# Substitutions in a minibinder against a DUF4936 family protein

The target is a DUF4936 family protein from Betaproteobacteria.

Target sequence: MRELFIYYRIEVAGAASALAAAQAFQQRLRDRHPGLTARLLRRPDDPTAHANDTQTWMEIYSFDDAGICAALQADIESEAAALATFMRGTRHTEVFVPCAS

Starting binder sequence: MSKKEEEEEEELEQELEDLAWQMADLMWELAGAEGNEEGKAFGDPEVRELYQRYQELRARMRS

Structure prediction before any mutation:
Amino acid sequence: MRELFIYYRIEVAGAASALAAAQAFQQRLRDRHPGLTARLLRRPDDPTAHANDTQTWMEIYSFDDAGICAALQADIESEAAALATFMRGTRHTEVFVPCAS
Amino acid sequence: MSKKEEEEEEELEQELEDLAWQMADLMWELAGAEGNEEGKAFGDPEVRELYQRYQELRARMRS
């Protein structure tokens, strides 16, 4: 079962607009992919926030029955393009699978 | 659901988020040290251990 952990920096000046965009695209993804779990987290007490005027965000995606397939991952990245103008730096994507028992 | 069970679930959720941020901190350090290559952080033993703990904790919340 593949899961995605995605993390990046958002400029504080645009954070309210970025939040609205992210909430909207995660809802569209849930609507298109029943069974998708999508979480959006903001780091509390971010040590870089003051120095760089950024917030650190994380998106976590899982899909209950089959995991995140390549097509779903591509759909997520297509929707996430809406955040590009609010981001500073790179959108880091890490793919995780459960270890063998 | 009892109030105690709700409080335990909230504590488990907070622990999950803390683990997720611990993973992000390590992954960010690894990317900075070796450049910005995807997938390299997953090979790190500490990141894999944190992810395993994350998965185990999530499984407990579901059951």
């Amino acid at each position: 079962m593949r899961e995605l952990f995605i993390y990046y920096r958002i400029e504080v000046a645009g954070a309210a607009s970025a939040l609205a965009a992210a909430q909207a695209f995660q809802q569209r993804l849930r609507d298109r992919h029943p069974g998708l779990t999508a979480r959006l987290l903001r780091r509390p007490d971010d040590p870089t926030a003051h120095a760089n005027d950024t917030q650190t965000w994380m998106e976590i995606y899982s899909f209950d029955d089959a995991g995140i397939c390549a097509a779903l991952q591509a759909d997520i990245e297509s929707e996430a393009a809406a955040l590009a103008t609010f981001m500073r730096g790179t959108r880091h994507t890490e793919v995780f699978v459960p270890c063998a028992s | 659901m009892s109030k105690k069970e709700e409080e335990e679930e909230e504590e488990l959720e907070q622990e999950l988020e803390d683990l997720a941020w611990q993973m992000a901190d390590l992954m960010w350090e690894l990317a900075g040290a070796e450049g910005n290559e995807e997938g390299k952080a997953f090979g790190d033993p500490e990141v894999r251990e944190l992810y395993q703990r994350y998965q185990e904790l999530r499984a407990r919340m579901r059951s």

All structures, and every gain, loss or neutral effect described here, are computed rather than measured.

## Helix 2 and the middle of helix 1

The first design carries Gln52Ile and Arg58Asn in binder helix 2 and ranks about level with the starting sequence, which remains the incumbent. Gln52 has no stable partner, whereas Arg58 forms a salt bridge with target Glu3 and a hydrogen bond with target Ser62. The variant cannot be placed reliably, so its contacts cannot explain the tie.

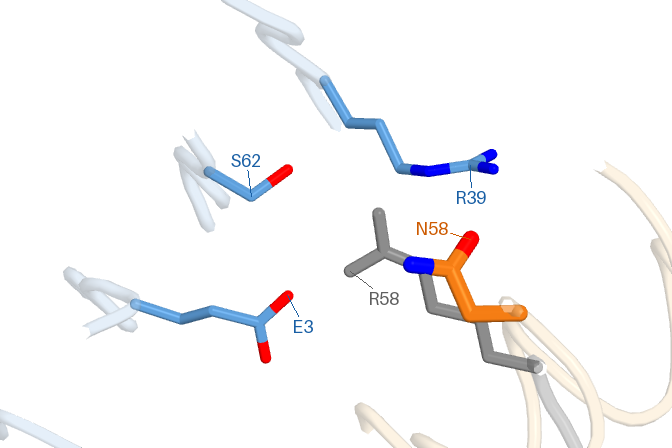
Arg58Asn near target Glu3 and Ser62, with the old side chain gray, the new one orange and target residues blue. Only one of the repeated predictions is pictured each time, with dashes for its possible hydrogen bonds; only those that persist from model to model count as bonds in the text.

Gln52Glu alone leaves predicted binding essentially unchanged and is not kept. The glutamate only grazes target Cys99, suggesting that this position lies too far out for its charge to matter.

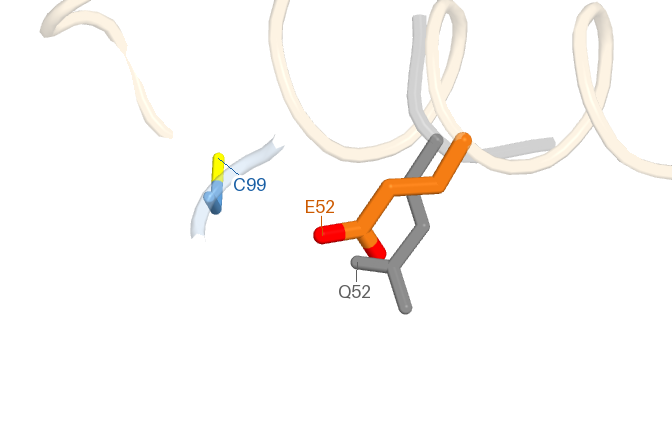
Gln52Glu beside target Cys99.

Ala24Lys with Asp25Pro, in helix 1, is predicted to diminish binding, and the incumbent stays. Ala24 lightly touches target Met58, and Asp25 pairs with target Arg43. The new geometry is uncertain. Proline removes that charge pair and may distort the helix, while lysine may be repelled by the same arginine.

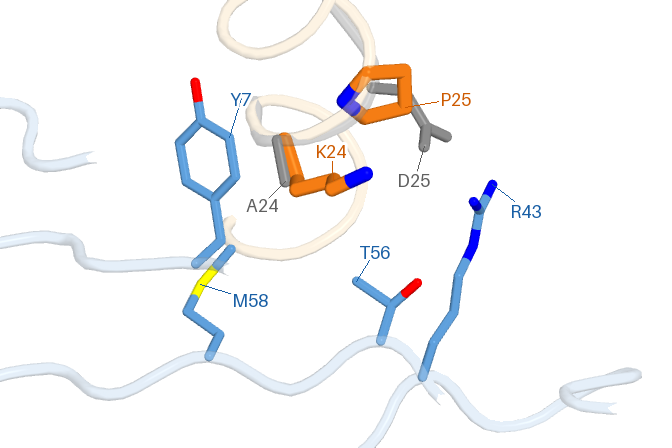
Ala24Lys and Asp25Pro with target Tyr7, Arg43, Thr56 and Met58.

## The loop and the interface margins

Combining Ala31Arg in helix 1, Glu38Asp in the loop and Gln55Leu in helix 2 strengthens the modelled interaction, making this design the incumbent. Where alanine only brushes target His92, Arg31 lies against target Tyr7 and His92 and hydrogen-bonds to both. It also bonds to the backbone of target Thr93 and forms a salt bridge with target Glu94. Asp38 settles against target Thr93, and Leu55 trades a hydrogen bond to target Glu3 for nonpolar contact with target Pro98. The long, charged arginine is a plausible contributor, but no substitution is isolated.

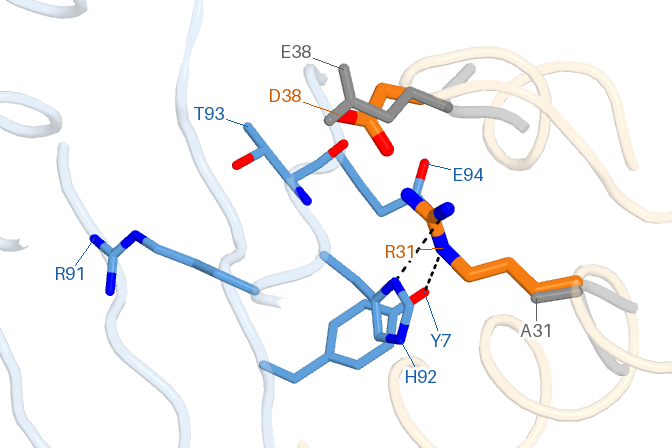
Ala31Arg and Glu38Asp with target Tyr7, His92, Thr93 and Glu94.

Asp38His is computed to be neutral, so aspartate stays. Histidine makes only glancing contact with target Thr93, which implies that close packing there contributes little.

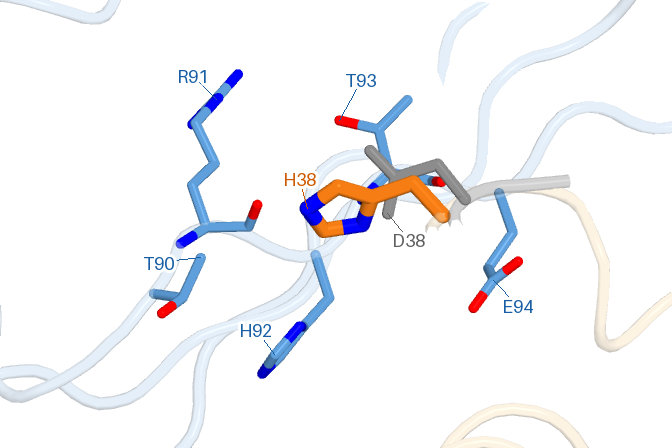
Asp38His near target His92, Thr93 and Glu94.

Leu16Asp, in helix 1, ranks lower and is dropped. Leucine scarcely reaches target Arg39 and the variant has no dependable placement, so contacts do not explain the loss. Aspartate may destabilize the helix or the binder's own packing.

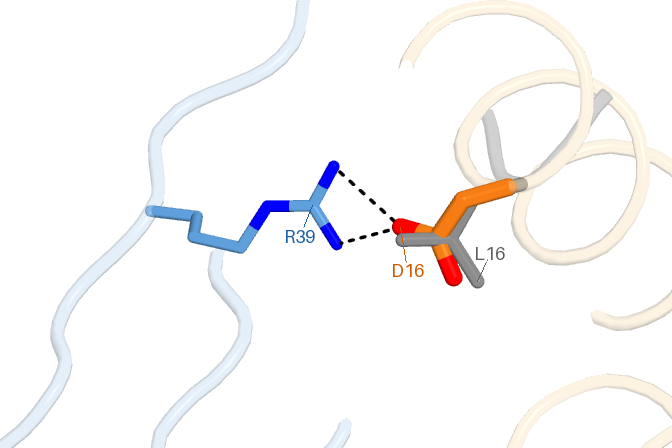
Leu16Asp beside target Arg39.

With Glu13Gln and Ala20Ser in helix 1 and Phe42Ile in the loop, predicted binding holds steady, and the incumbent is retained. Gln13 gives up a salt bridge to target Arg39, while Ser20, like alanine, only skims a hydrophobic patch on the target. Ile42 keeps target Phe96 but exchanges target Val97 for Glu94, so another nonpolar side chain appears tolerable here.

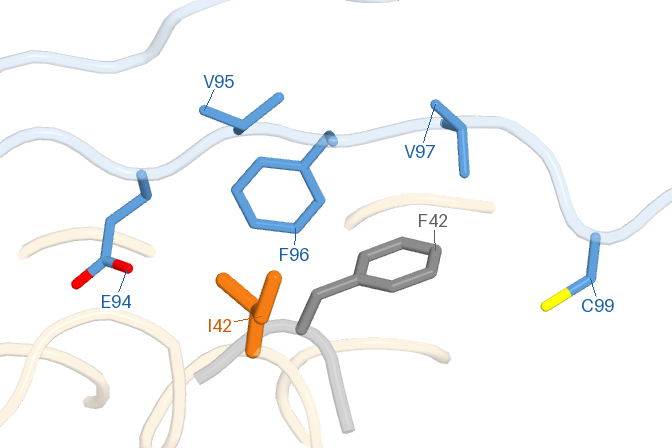
Phe42Ile with target Glu94, Phe96 and Val97.

Glu13Pro ranks alongside the incumbent and is not adopted. Binder positions 13 and 17 both lose salt bridges to target Arg39, suggesting that these charge pairs are dispensable.

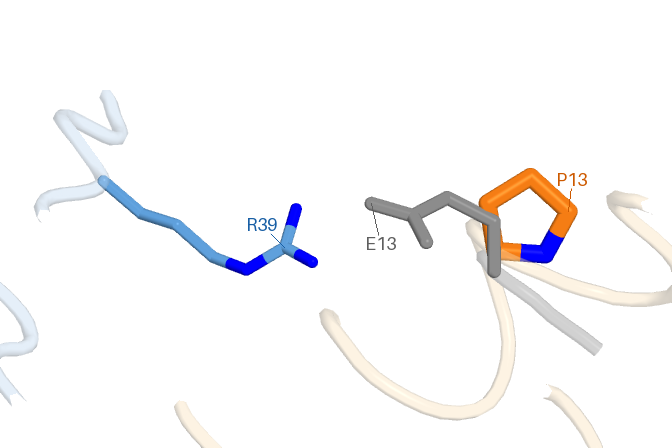
Glu13Pro beside target Arg39.

## The helix faces over the target's strands

Ala24Tyr, in helix 1, is predicted to boost binding greatly and is carried forward. Alanine contacts only target Met58, whereas tyrosine spans target Tyr7, Arg43 and Thr56, probably filling space that a methyl group leaves empty. Elsewhere, binder Trp21 gains target Pro44 and binder Asp38 gains target His92, while binder Trp28 loses target Tyr8 and Arg9.

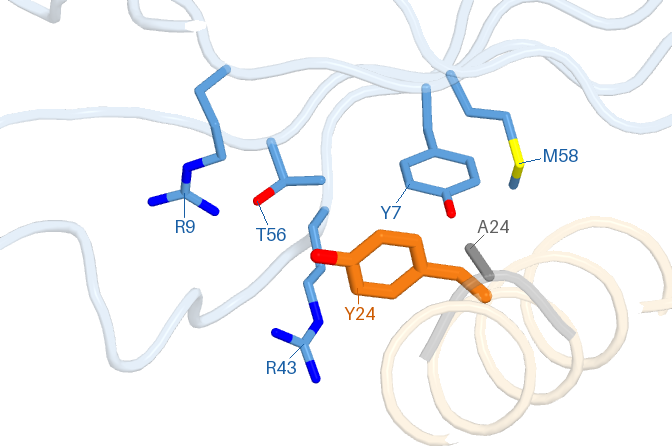
Ala24Tyr among target Tyr7, Arg43, Thr56 and Met58.

Glu17Phe in helix 1 with Tyr51Ile in helix 2 makes the modelled interaction much weaker, and neither is kept. In the incumbent, Glu17 rests on target Leu41, and Tyr51 hydrogen-bonds to target Glu3 while covering target Phe5, Phe96 and Val97. The variant's position is unresolved. Losing tyrosine's ring and hydroxyl is a likely cost, although Phe17 may share responsibility.

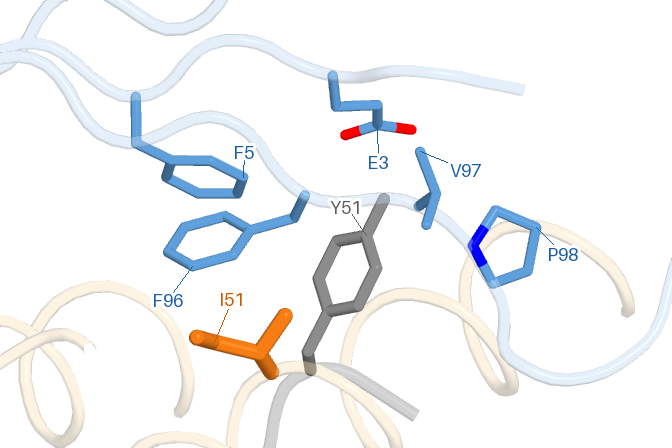
Tyr51Ile with target Glu3, Phe5, Phe96 and Val97.

Met27Arg in helix 1, together with Lys40Gln and Phe42Gln in the loop, is computed to be unfavorable and is discarded. Arg27 gains a salt bridge to target Glu94 but abandons methionine's contacts with target Tyr7 and Phe96. Position 40 loses its backbone hydrogen bond to target Glu94, while Gln42 retains its packing and bonds to the backbone of target Val97. The new polar contacts apparently fail to offset the losses.

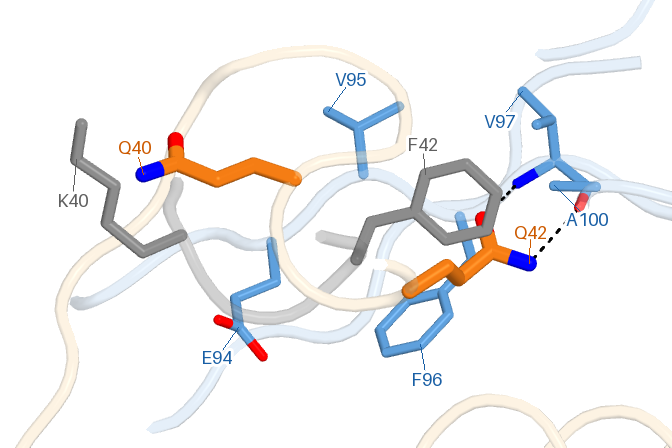
Phe42Gln and Lys40Gln near target Glu94, Phe96 and Val97.

Tyr24Met reduces predicted binding, so tyrosine stays. Methionine reaches target Tyr7, Thr56 and Met58 but not Arg43, and the contacts of binder Trp21 with target Pro44 and binder Asp38 with target His92 disappear. A flat ring seems to fill this site better than a flexible chain.

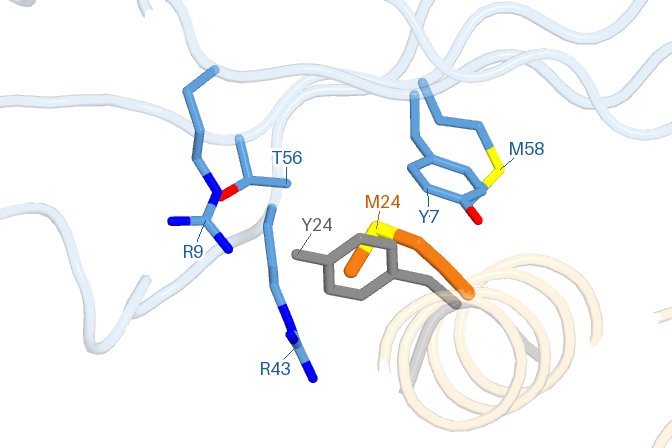
Tyr24Met among target Tyr7, Arg43, Thr56 and Met58.

The design with Glu17Ile, Met23Trp and Tyr51Leu ranks far below the incumbent and is set aside. Binder Met23 and Tyr51 normally converge from separate helices on target Phe5 and Phe96. Tryptophan may crowd that patch, and leucine cannot hydrogen-bond to target Glu3. Without a trustworthy model, neither effect can be separated from the change at position 17, beside target Leu41.

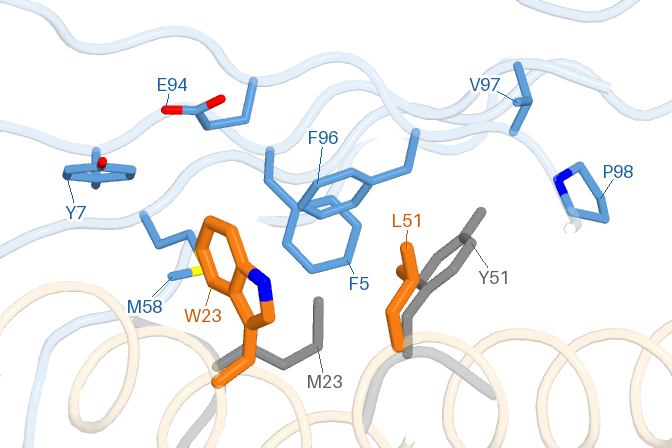
Met23Trp and Tyr51Leu with target Phe5, Phe96 and Val97.

## Helix 1 and the adjoining loop

Predicted binding improves with Leu26Val and Trp28Glu in helix 1, and this design becomes the incumbent. Position 26 has no lasting target contact in either form, and Glu28 keeps only a trace of tryptophan's contact with target Tyr7. Meanwhile, binder Tyr24 gains target Met58, and binder Arg31 gains a hydrogen bond to target Tyr7. Removing the bulky indole may let these neighbors settle, though valine could also contribute.

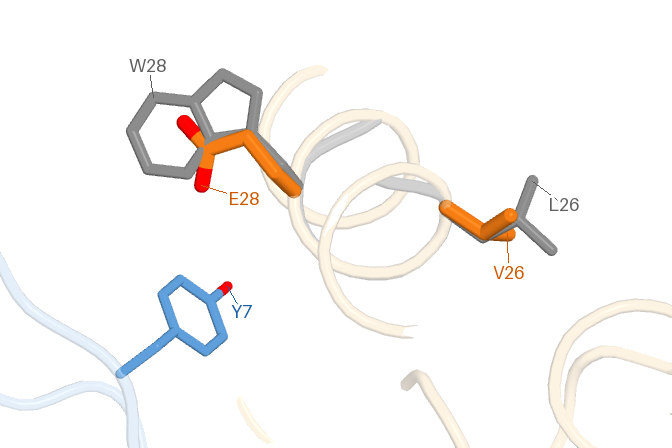
Trp28Glu and Leu26Val with target Tyr7.

The loop substitutions Ala41Ser and Phe42Gln weaken the modelled interaction and are not retained. Ser41 hydrogen-bonds to target Glu94 but lacks alanine's packing there, and binder Lys40 loses its backbone bond to that residue. Gln42 keeps target Phe96 and replaces packing against target Val97 with a bond to its backbone. A more polar loop may sit less snugly along this strand.

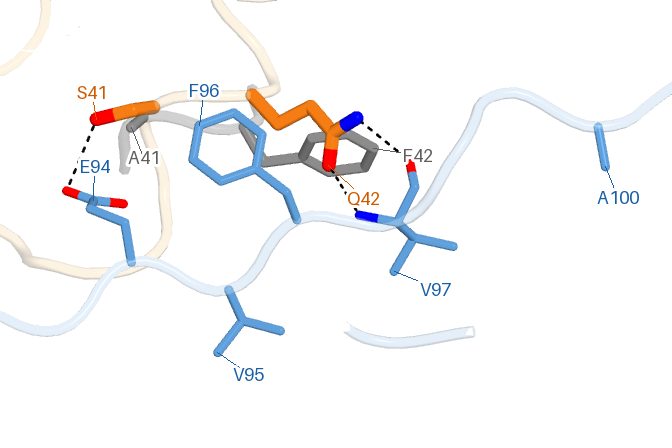
Phe42Gln and Ala41Ser near target Glu94, Phe96 and Val97.

Together, Trp21Arg, Met27Ile and Asp38Gln are computed to be strongly unfavorable, leaving the incumbent in place. Trp21, in helix 1, covers a broad target surface comprising Leu41 to Pro44 and Thr56 to Met58. The variant has no reliable arrangement, but arginine would replace that cover with positive charge near target Arg43. Disturbing Met27's packing or Asp38's hydrogen bond to target His92 may add to the loss.

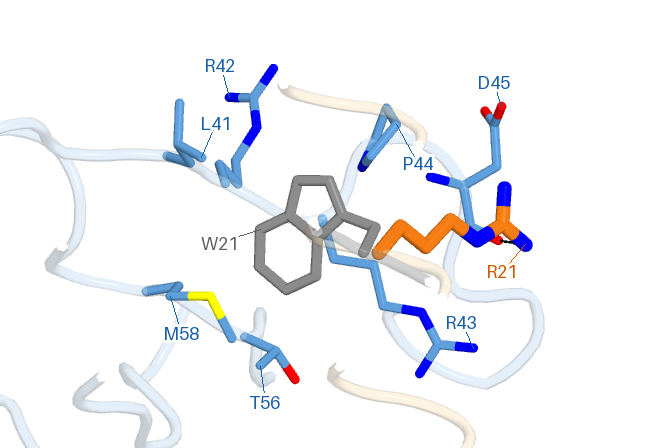
Trp21Arg with target Leu41, Arg43, Pro44 and Met58.

Met27His alone sharply reduces predicted binding and is rejected. Histidine hydrogen-bonds to target Tyr7 and Glu94 but loses target Phe96, and binder Arg31 no longer lies against target Tyr7. This site between aromatic rings appears to favor a flexible nonpolar chain over added hydrogen bonds.

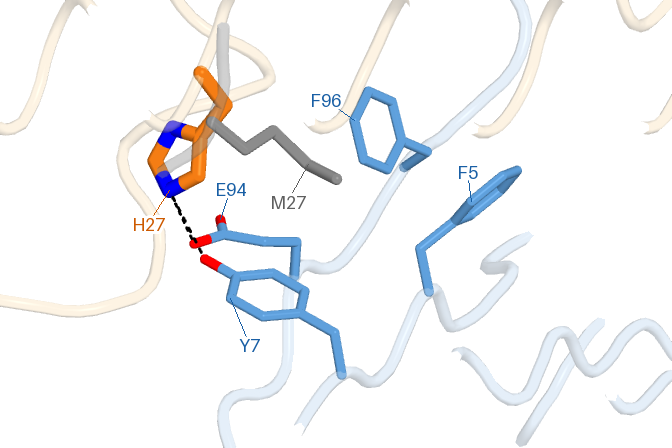
Met27His among target Phe5, Tyr7, Glu94 and Phe96.

Tyr24Phe ranks about the same as the incumbent, which keeps its tyrosine. Phenylalanine preserves the contacts with target Tyr7, Arg43, Thr56 and Met58, suggesting that the ring matters and the hydroxyl adds little.

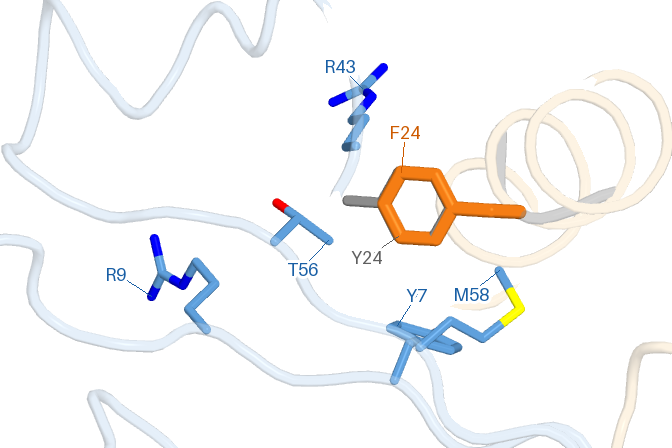
Tyr24Phe among target Tyr7, Arg43, Thr56 and Met58.

## The whole interface

The best design carries Ala24Tyr, Leu26Val, Trp28Glu, Ala31Arg, Glu38Asp and Gln55Leu. It ranks far higher than the start, and its interface is predicted with confidence.

Final binder sequence: MSKKEEEEEEELEQELEDLAWQMYDVMEELRGAEGNEDGKAFGDPEVRELYQRYLELRARMRS

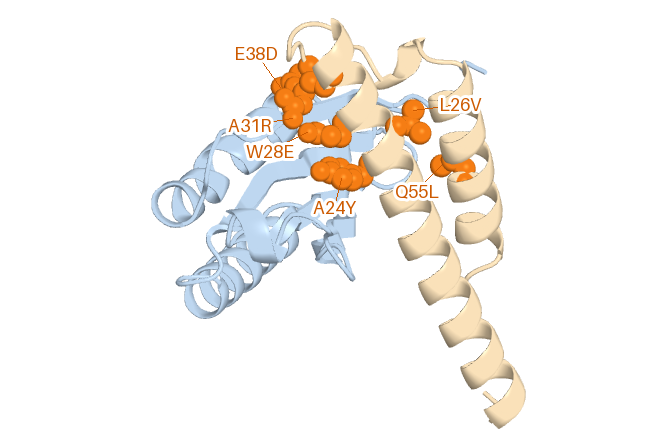
The final complex, with the target pale blue, the binder pale orange and side chains that differ from the start as orange spheres.

The predictions favor aromatic and nonpolar coverage of the target's strands. The clearest preferences are for an aromatic ring at binder position 24, against target Tyr7 and Arg43, and methionine at 27, between target Tyr7 and Phe96. Binder Trp21, Met23 and Tyr51 also appear worth preserving, although that evidence comes from combined substitutions.

Around this core, the favored binder has Arg31 against target Tyr7 and His92, Leu55 on target Pro98, a nonpolar residue at 42 on target Phe96, and backbone hydrogen bonds from loop residues 39 to 41 to target Glu94. Binder positions 13, 38 and 52 tolerate the single substitutions tried, and 28 does not need a large ring.

The predictions argue against aspartate at binder position 16 and, less directly, against Lys24 with Pro25 or polar replacements at 41 and 42. Above all, they disfavor giving up central nonpolar packing, even in exchange for new hydrogen bonds or salt bridges.